# Design review: a minibinder against a CdiA nuclease domain protein

The target was a tRNA nuclease CdiA C-terminal domain-containing protein from Gloeomargarita lithophora; the sequence may represent just one domain.

Target sequence: MDIEELPQQVDDEAMELDERIRRSEQIYRQAGYEYERVRFNPDNGGFVLVHRGHNRGESYESELFVAQVLANQGRRVTLLNETGMGAGVKTPDADIDGNLAEFKWLTTVSRKIPNRIQEGFLNAKAKGVNWIVYHVDRQEVIYEEINRGLRQGINFDSTGEITKFLLVLKDGIVRELTREEWNDGQRF

Starting binder, 87 residues: MKKLTKKQKAKLIVYLFFDDPDLEKALEVLKKLIESSDKDQEFFDKFAEAVQNGDKFEIASLYVKFLDESDDDDDDEDIEELLKIIQ

Backbone model:
């Protein structure tokens, strides 16, 4: 026999989801004309918005796949404007639930995975963002190499500004680790 | 200044440019690191140009390219230990 949940607690959880969905729909519908509305998930309020000034080059398919996978999990994802910036100034790739993020695409031809992971840290720091999302777009995932690169990047990031790491695997599975969990000994 | 490897110098340049809170002192140290790199002058001249231009992405790109050309390893000297060496 299950432990009986209090009716108020169950109602509060359902009400929180309904409020999130309603708020997400408001944000999605009220986004300005500069945003393309790509996807809204009515079951959880996840969405994808893409700024019309977002670069649609070689990595765009990867970015869109990642954004849609995260939106299916209920995250609010916006691919941000990249036009109109001065020389040497780069902008964050995305906003995920109010957190600026760097996307890094790892393919079957990506070499030296720990170096690719470290590159994500350097790019994130150069853009001033706090999250890194690695699209592990390859059938073989070698977690030891990913974790080695994370150790190297975390050791370099002395200010501690990068606080969350996500892996989006080829099959759409998402794994997530916070810097606090890493410091507590957790690994991918 | 003590003899630092190419990797240690590159790592210090990237750290000092990105994370050191005392920018004026950091630029002095960067200049010394670059000038002490006779064997690798062409490589460090590119860092000097990127630093002079304030170009964080070029500095990051130069460092990652260097890591890809290296044999690796790994180990991760603590940046604080490296900072002690250059004092």
């Amino acid at each position: 026999m299950d432990i009986e949940e209090l009716p108020q607690q169950v109602d509060d959880e359902a009400m929180e989801l309904d409020e999130r969905i309603r708020r997400s729909e408001q944000i999605y519908r009220q986004a300005g004309y500069e945003y393309e509305r790509v996807r809204f998930n009515p079951d959880n309020g996840g969405f994808v918005l893409v700024h019309r000034g977002h670069n649609r080059g070689e990595s765009y398919e990867s970015e869109l796949f990642v954004a849609q996978v995260l939106a299916n999990q209920g995250r609010r994802v916006t691919l941000l404007n990249e036009t109109g910036m001065g020389a040497g100034v780069k902008t964050p790739d995305a906003d995920i639930d109010g957190n600026l993020a760097e996307f890094k695409w790892l393919t079957t031809v990506s070499r030296k995975i720990p170096n690719r992971i470290q590159e994500g840290f350097l790019n994130a720091k150069a853009k001033g963002v706090n999250w890194i999302v690695y699209h592990v777009d390859r059938q073989e995932v070698i977690y030891e190499e990913i974790n080695r690169g994370l150790r190297q990047g975390i050791n370099f990031d002395s200010t501690g500004e990068i606080t969350k790491f996500l892996l989006v695997l080829k099959d759409g599975i998402v794994r997530e680790l916070t810097r606090e969990e890493w410091n507590d000994g957790q690994r991918f | 200044m003590k003899k630092l490897t190419k990797k240690q110098k590159a790592k210090l340049i990237v750290y000092l440019f990105f994370d050191d809170p005392d920018l004026e002192k950091a630029l002095e140290v960067l200049k010394k690191l670059i000038e002490s790199s006779d064997k690798d002058q062409e490589f460090f001249d590119k860092f000097a140009e990127a630093v002079q231009n304030g170009d964080k992405f070029e500095i990051a790109s130069l460092y990652v390219k260097f890591l890809d050309e290296s044999d690796d390893d790994d180990d991760d000297e603590d940046i604080e230990e490296l900072l002690k060496i250059i004092q």

The target's site was largely helical, with hydrophobic Leu122, Ala126 and Phe156 among polar and charged residues, including Lys112, Arg116, Lys125, Arg148 and Arg151.

Every structure and binding verdict here came from computation, not experiment. Each candidate carried one change to the incumbent, the best binder design up to that point, and was judged against it.

## p.Asp68Gln

The candidate with p.Asp68Gln was annotated as probably a far worse binder. In helix 4, Asp68 had formed a salt bridge with target Arg116, a hydrogen bond to Asn115 and a backbone hydrogen bond to Lys112. With glutamine, the binder could not be placed reliably. The longer, neutral side chain presumably could not replace a carboxylate at this basic patch.

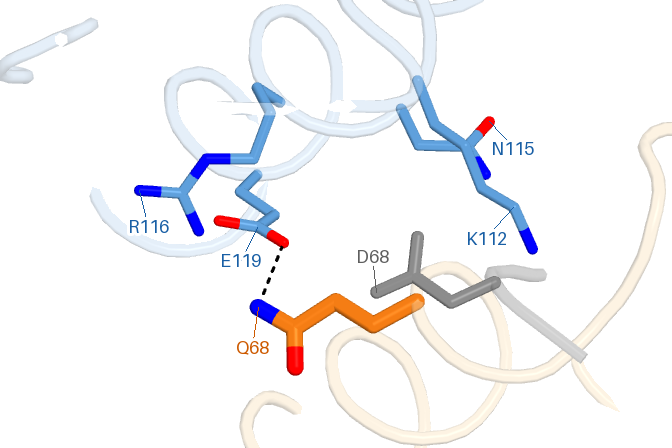
Binder change p.Asp68Gln, with the old side chain gray, the new one orange, and target Lys112, Asn115, Arg116 and Glu119 blue. Here and below, any dashes link polar atoms that lie close in one sampled model; only those that persist from model to model count as bonds in the text.

## p.Ile79Pro

Per the model, binding after p.Ile79Pro moved upward, and this candidate became the incumbent. Ile79, in helix 5, had made no lasting target contact, whereas proline lay against target Asn155 and Phe156. Binder Asp73 gained a backbone hydrogen bond to target Arg148, and binder Asp19 shifted toward target Phe156 and Asp157, away from Thr159 and the like-charged Glu161. Proline's restricted backbone may have helped position the preceding acidic loop.

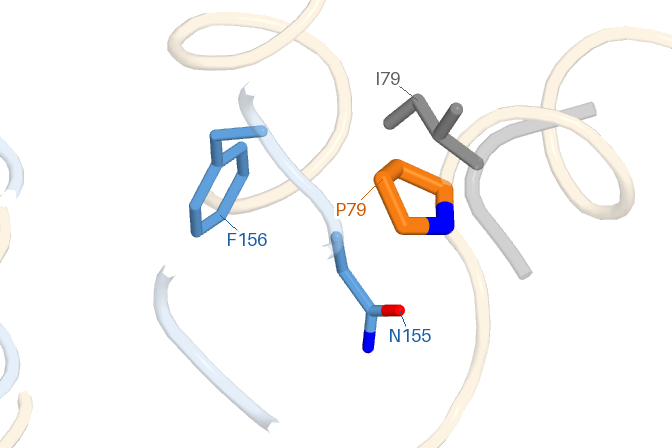
Binder change p.Ile79Pro beside target Asn155 and Phe156.

## p.Tyr63Asn

Variant p.Tyr63Asn had sharply lower predicted affinity than the incumbent. Tyr63, in helix 4, had rested against both target Leu122 and Phe156; with asparagine, no dependable binding arrangement emerged. A short polar amide was probably a poor cover for these hydrophobic residues.

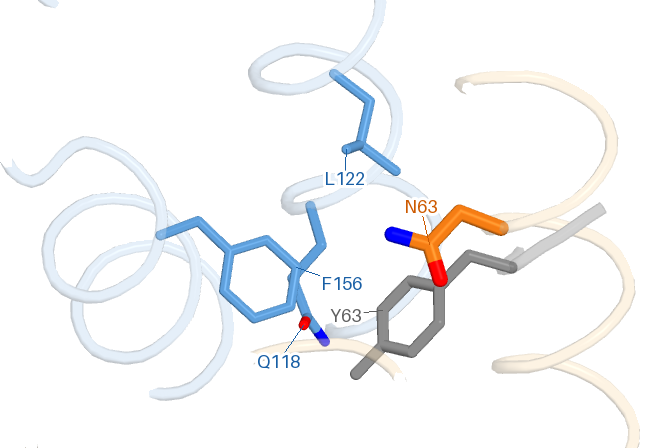
Binder change p.Tyr63Asn with target Gln118, Leu122 and Phe156.

## p.Asp78Asn

The verdict on p.Asp78Asn was that it was probably neutral, and it was not kept. Both side chains at this loop position only grazed target Asn155, suggesting that the charge contributed little.

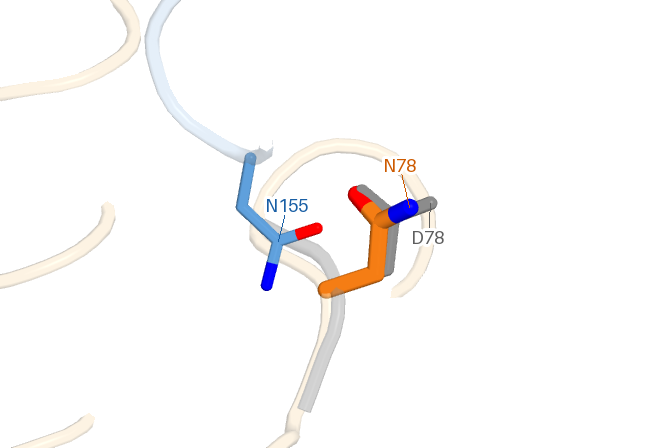
Binder change p.Asp78Asn near target Asn155.

## p.Asp71Gln

Modelled binding after p.Asp71Gln moved neither up nor down appreciably, so the incumbent stayed. Neither residue at this loop position held a consistent target contact, which may explain the tolerance.

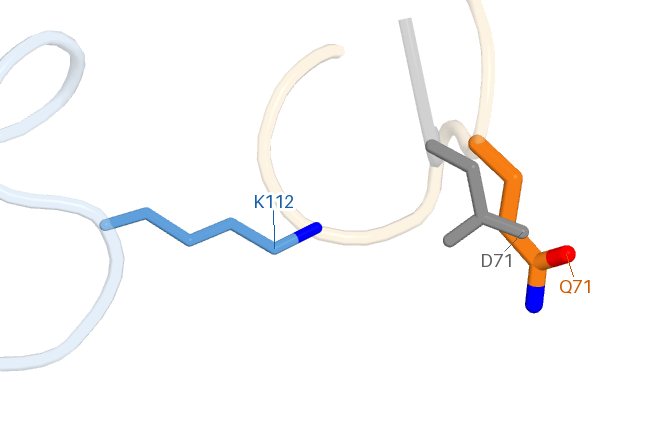
Binder change p.Asp71Gln with target Lys112.

## p.Asp74Ala

With p.Asp74Ala on the binder, predicted affinity decreased. Loop residue Asp74 had brushed target Arg148 and Gln152, while alanine made no stable contact. Binder Asp73 also lost its backbone hydrogen bond to target Arg148, and binder Asp19 and Pro79 left target Phe156. Despite its light contact, the aspartate may have helped hold the loop near a positive surface.

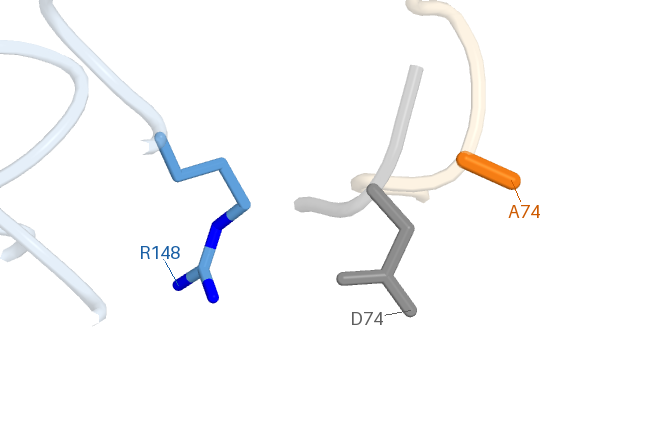
Binder change p.Asp74Ala near target Arg148.

## p.Glu69Arg

The change p.Glu69Arg probably made a worse binder. At this helix 4 position, both residues only skimmed target Lys112, so direct contacts did not explain the result. Elsewhere, binder Asp19 parted from target Phe156, and binder Asp73 from target Arg148. Reversing the charge may have weakened longer-range attraction to the basic site.

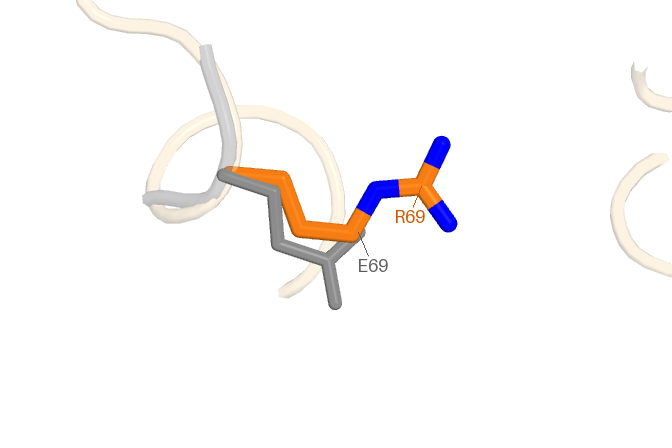
Binder change p.Glu69Arg, with no target residue near enough to draw.

## p.Pro79Val

According to the model, p.Pro79Val moved binding downward, and proline was retained. Valine gave up the contact with target Phe156 and only just reached Asn155. Binder Tyr15 and Asp19 also lost contact with target Phe156. Since both isoleucine and valine trailed proline, its ring geometry probably mattered more than hydrophobicity alone.

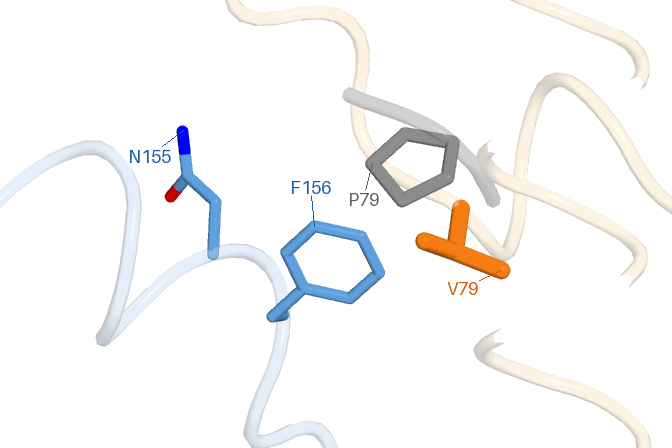
Binder change p.Pro79Val beside target Asn155 and Phe156.

## p.Val14Thr

Variant p.Val14Thr showed a large drop in computed affinity. In helix 1, threonine still met target Phe156 as valine had, but binder Asp19 lost contact with target Phe156 and Asp157, and binder Asp73 lost its bond to target Arg148. Threonine nearly matches valine in shape, so the likely cost was a hydroxyl in hydrophobic surroundings.

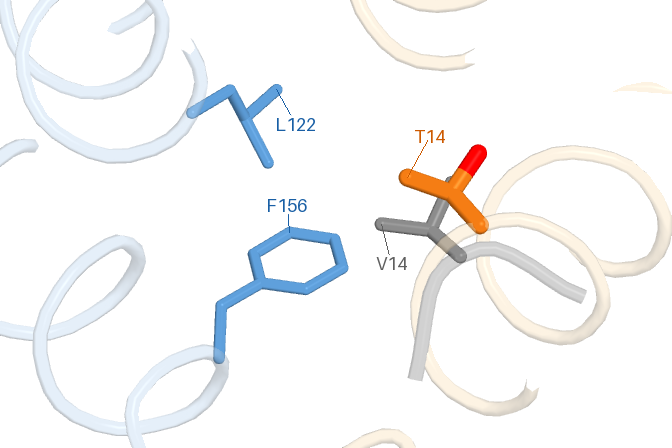
Binder change p.Val14Thr with target Leu122 and Phe156.

## p.Val64Ser

The p.Val64Ser candidate was marked as probably a much poorer binder. Serine preserved this helix 4 position's contact with target Glu119, but the backbone hydrogen bonds from binder Leu67 and Asp73 to target Asn115 and Arg148, respectively, disappeared. Binder Asp19 also left target Phe156. Valine's nonpolar bulk may have seated the helix in a way that small, polar serine could not.

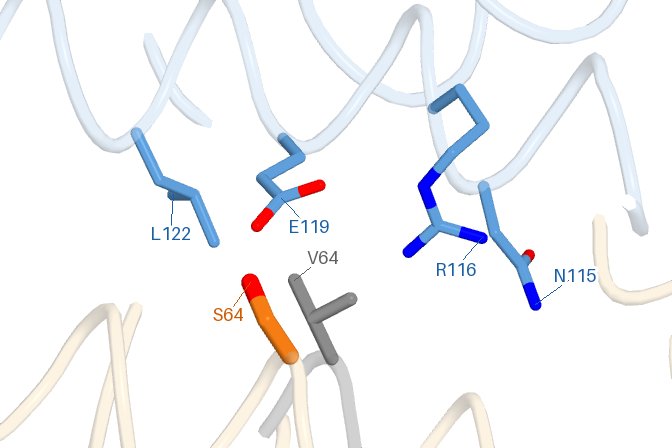
Binder change p.Val64Ser with target Asn115, Arg116, Glu119 and Leu122.

## p.Ala60Gln

In the model, binding after p.Ala60Gln fell steeply relative to the incumbent. The alanine methyl in helix 4 had sat against target Leu122, and glutamine left the binder's placement uncertain. There was probably too little room for a long polar side chain.

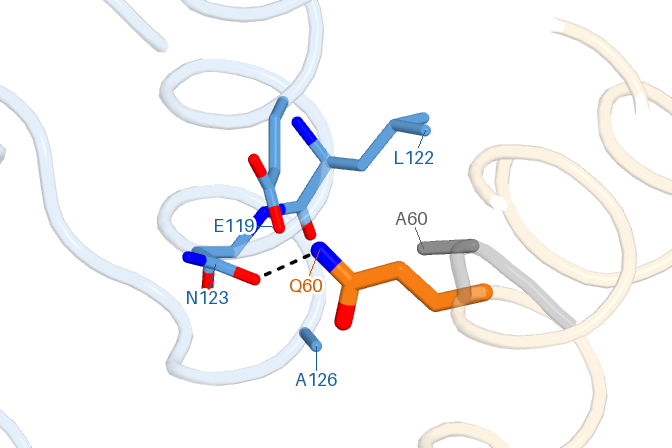
Binder change p.Ala60Gln with target Glu119, Leu122, Asn123 and Ala126.

## p.Tyr15Met

For variant p.Tyr15Met, expected affinity was below the incumbent's. Methionine in helix 1 still touched target Phe156, as tyrosine had, but binder Asp19 and Pro79 no longer did. A flexible chain may have supported this cluster less well than a flat aromatic ring.

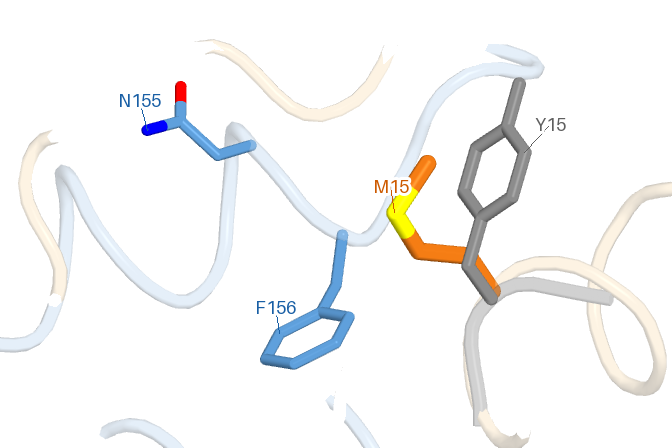
Binder change p.Tyr15Met beside target Asn155 and Phe156.

## p.Val14Ile

The annotation for p.Val14Ile was that it probably bound far worse. Contact with target Phe156 persisted, but binder Asp73 and Asp75 lost their backbone hydrogen bonds to target Arg148 and Gln152, and binder Asp19 slipped off target Asp157. Taken with the threonine result, this suggested that position 14 was sensitive to size as well as polarity.

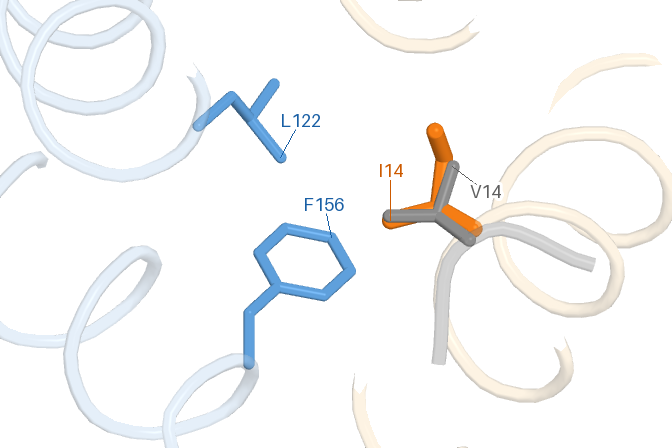
Binder change p.Val14Ile with target Leu122 and Phe156.

## p.Val14Gln

Per the model, binding after p.Val14Gln moved far downward. Where valine had nestled against target Phe156, glutamine yielded no trustworthy complex. Being both larger and more polar, it plausibly combined the drawbacks of isoleucine and threonine.

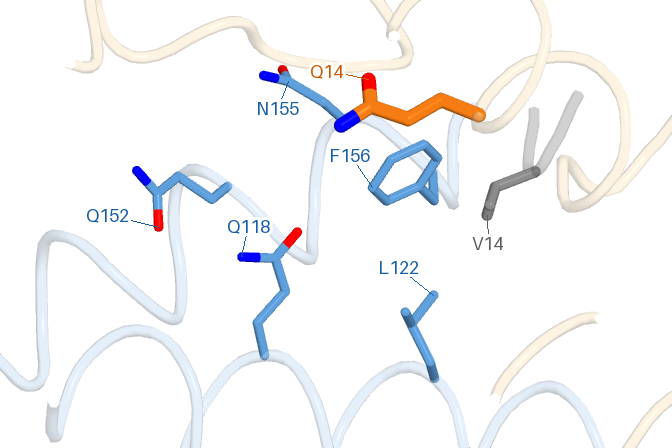
Binder change p.Val14Gln laid onto the earlier design's pose, with target Gln118, Leu122, Gln152, Asn155 and Phe156.

## p.Phe18Gly

With p.Phe18Gly on the binder, predicted affinity decreased greatly. Phe18, in helix 1, had covered target Leu122, Lys125 and Ala126, and the glycine variant found no convincing position on the target. Removing the side chain probably left a hydrophobic gap and may also have loosened the helix.

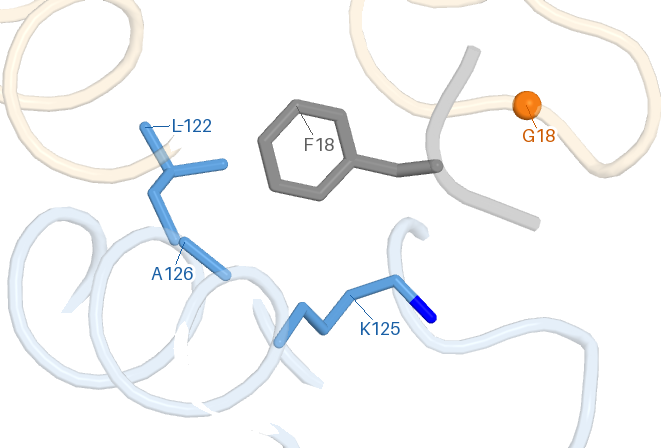
Binder change p.Phe18Gly with target Leu122, Lys125 and Ala126.

## p.Tyr63Val

The change p.Tyr63Val probably gave a much weaker binder. Valine kept tyrosine's contact with target Leu122 but not with Phe156. Other contacts rearranged: binder Tyr15 and Asp19 left target Phe156, while target Leu122 lost binder Phe18 and gained binder Val14. As asparagine had also fared badly, the position seemed to need tyrosine's reach.

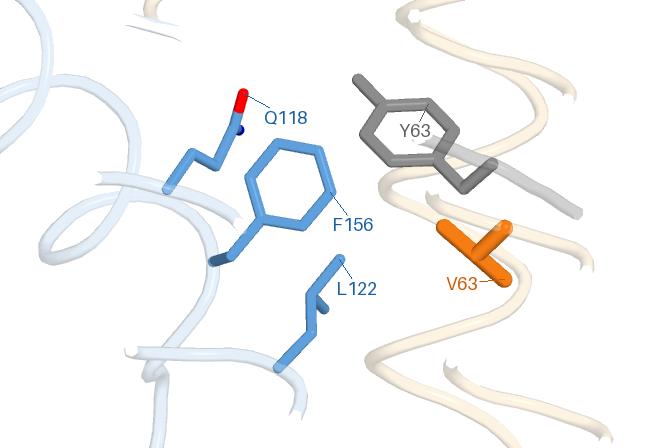
Binder change p.Tyr63Val with target Gln118, Leu122 and Phe156.

## p.Phe18Ile

Modelled binding after p.Phe18Ile moved upward, making this candidate the incumbent. Isoleucine held on to target Leu122 and Lys125 but gave up Ala126, and neighbouring binder Asp19 now also leaned against target Lys125. Read alongside glycine, this suggested that the position needed hydrophobic bulk but not a ring, and that a more compact side chain fitted better.

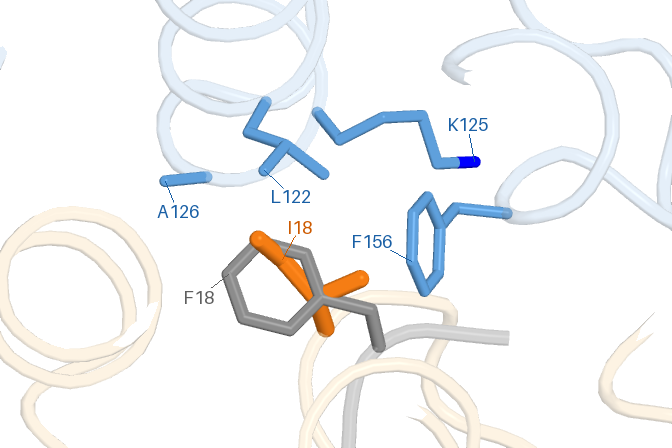
Binder change p.Phe18Ile with target Leu122, Lys125, Ala126 and Phe156.

## The final design: p.Phe18Ile and p.Ile79Pro

The best design overall carried p.Phe18Ile and p.Ile79Pro. It was predicted to bind far better than the starting design, and its interface was modelled with confidence.

Final sequence: MKKLTKKQKAKLIVYLFIDDPDLEKALEVLKKLIESSDKDQEFFDKFAEAVQNGDKFEIASLYVKFLDESDDDDDDEDPEELLKIIQ

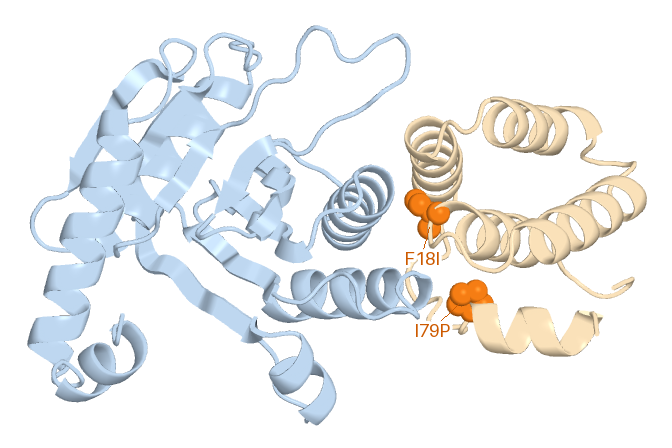
The whole final complex, with the target pale blue, the binder pale orange, and the side chains from p.Phe18Ile and p.Ile79Pro as orange spheres.

## What this target wants from a binder

The predictions favored a closely fitted hydrophobic surface over target Leu122 and Phe156. On binder helix 1, that meant valine at 14, tyrosine over methionine at 15, and isoleucine at 18. On helix 4, it meant a small alanine at 60, a tyrosine spanning both target residues at 63, and a nonpolar valine at 64, against target Glu119.

Around that core, they favored acidic binder residues facing basic target ones. In the final model, binder Asp19, Asp68, Asp73 and Asp76 formed salt bridges with target Lys125, Arg116, Arg148 and Arg151, respectively, although only Asp68 was tested by substitution. Proline was preferred at binder position 79, beside target Asn155, while positions 71 and 78 tolerated neutral amides.

The predictions argued against polar replacements in the binder's hydrophobic patch, extra bulk at 14 or 60, glycine at 18, a smaller side chain at 63, and giving up the acids at 68, 69 or 74. Even residues that scarcely reached the target were not always free to change.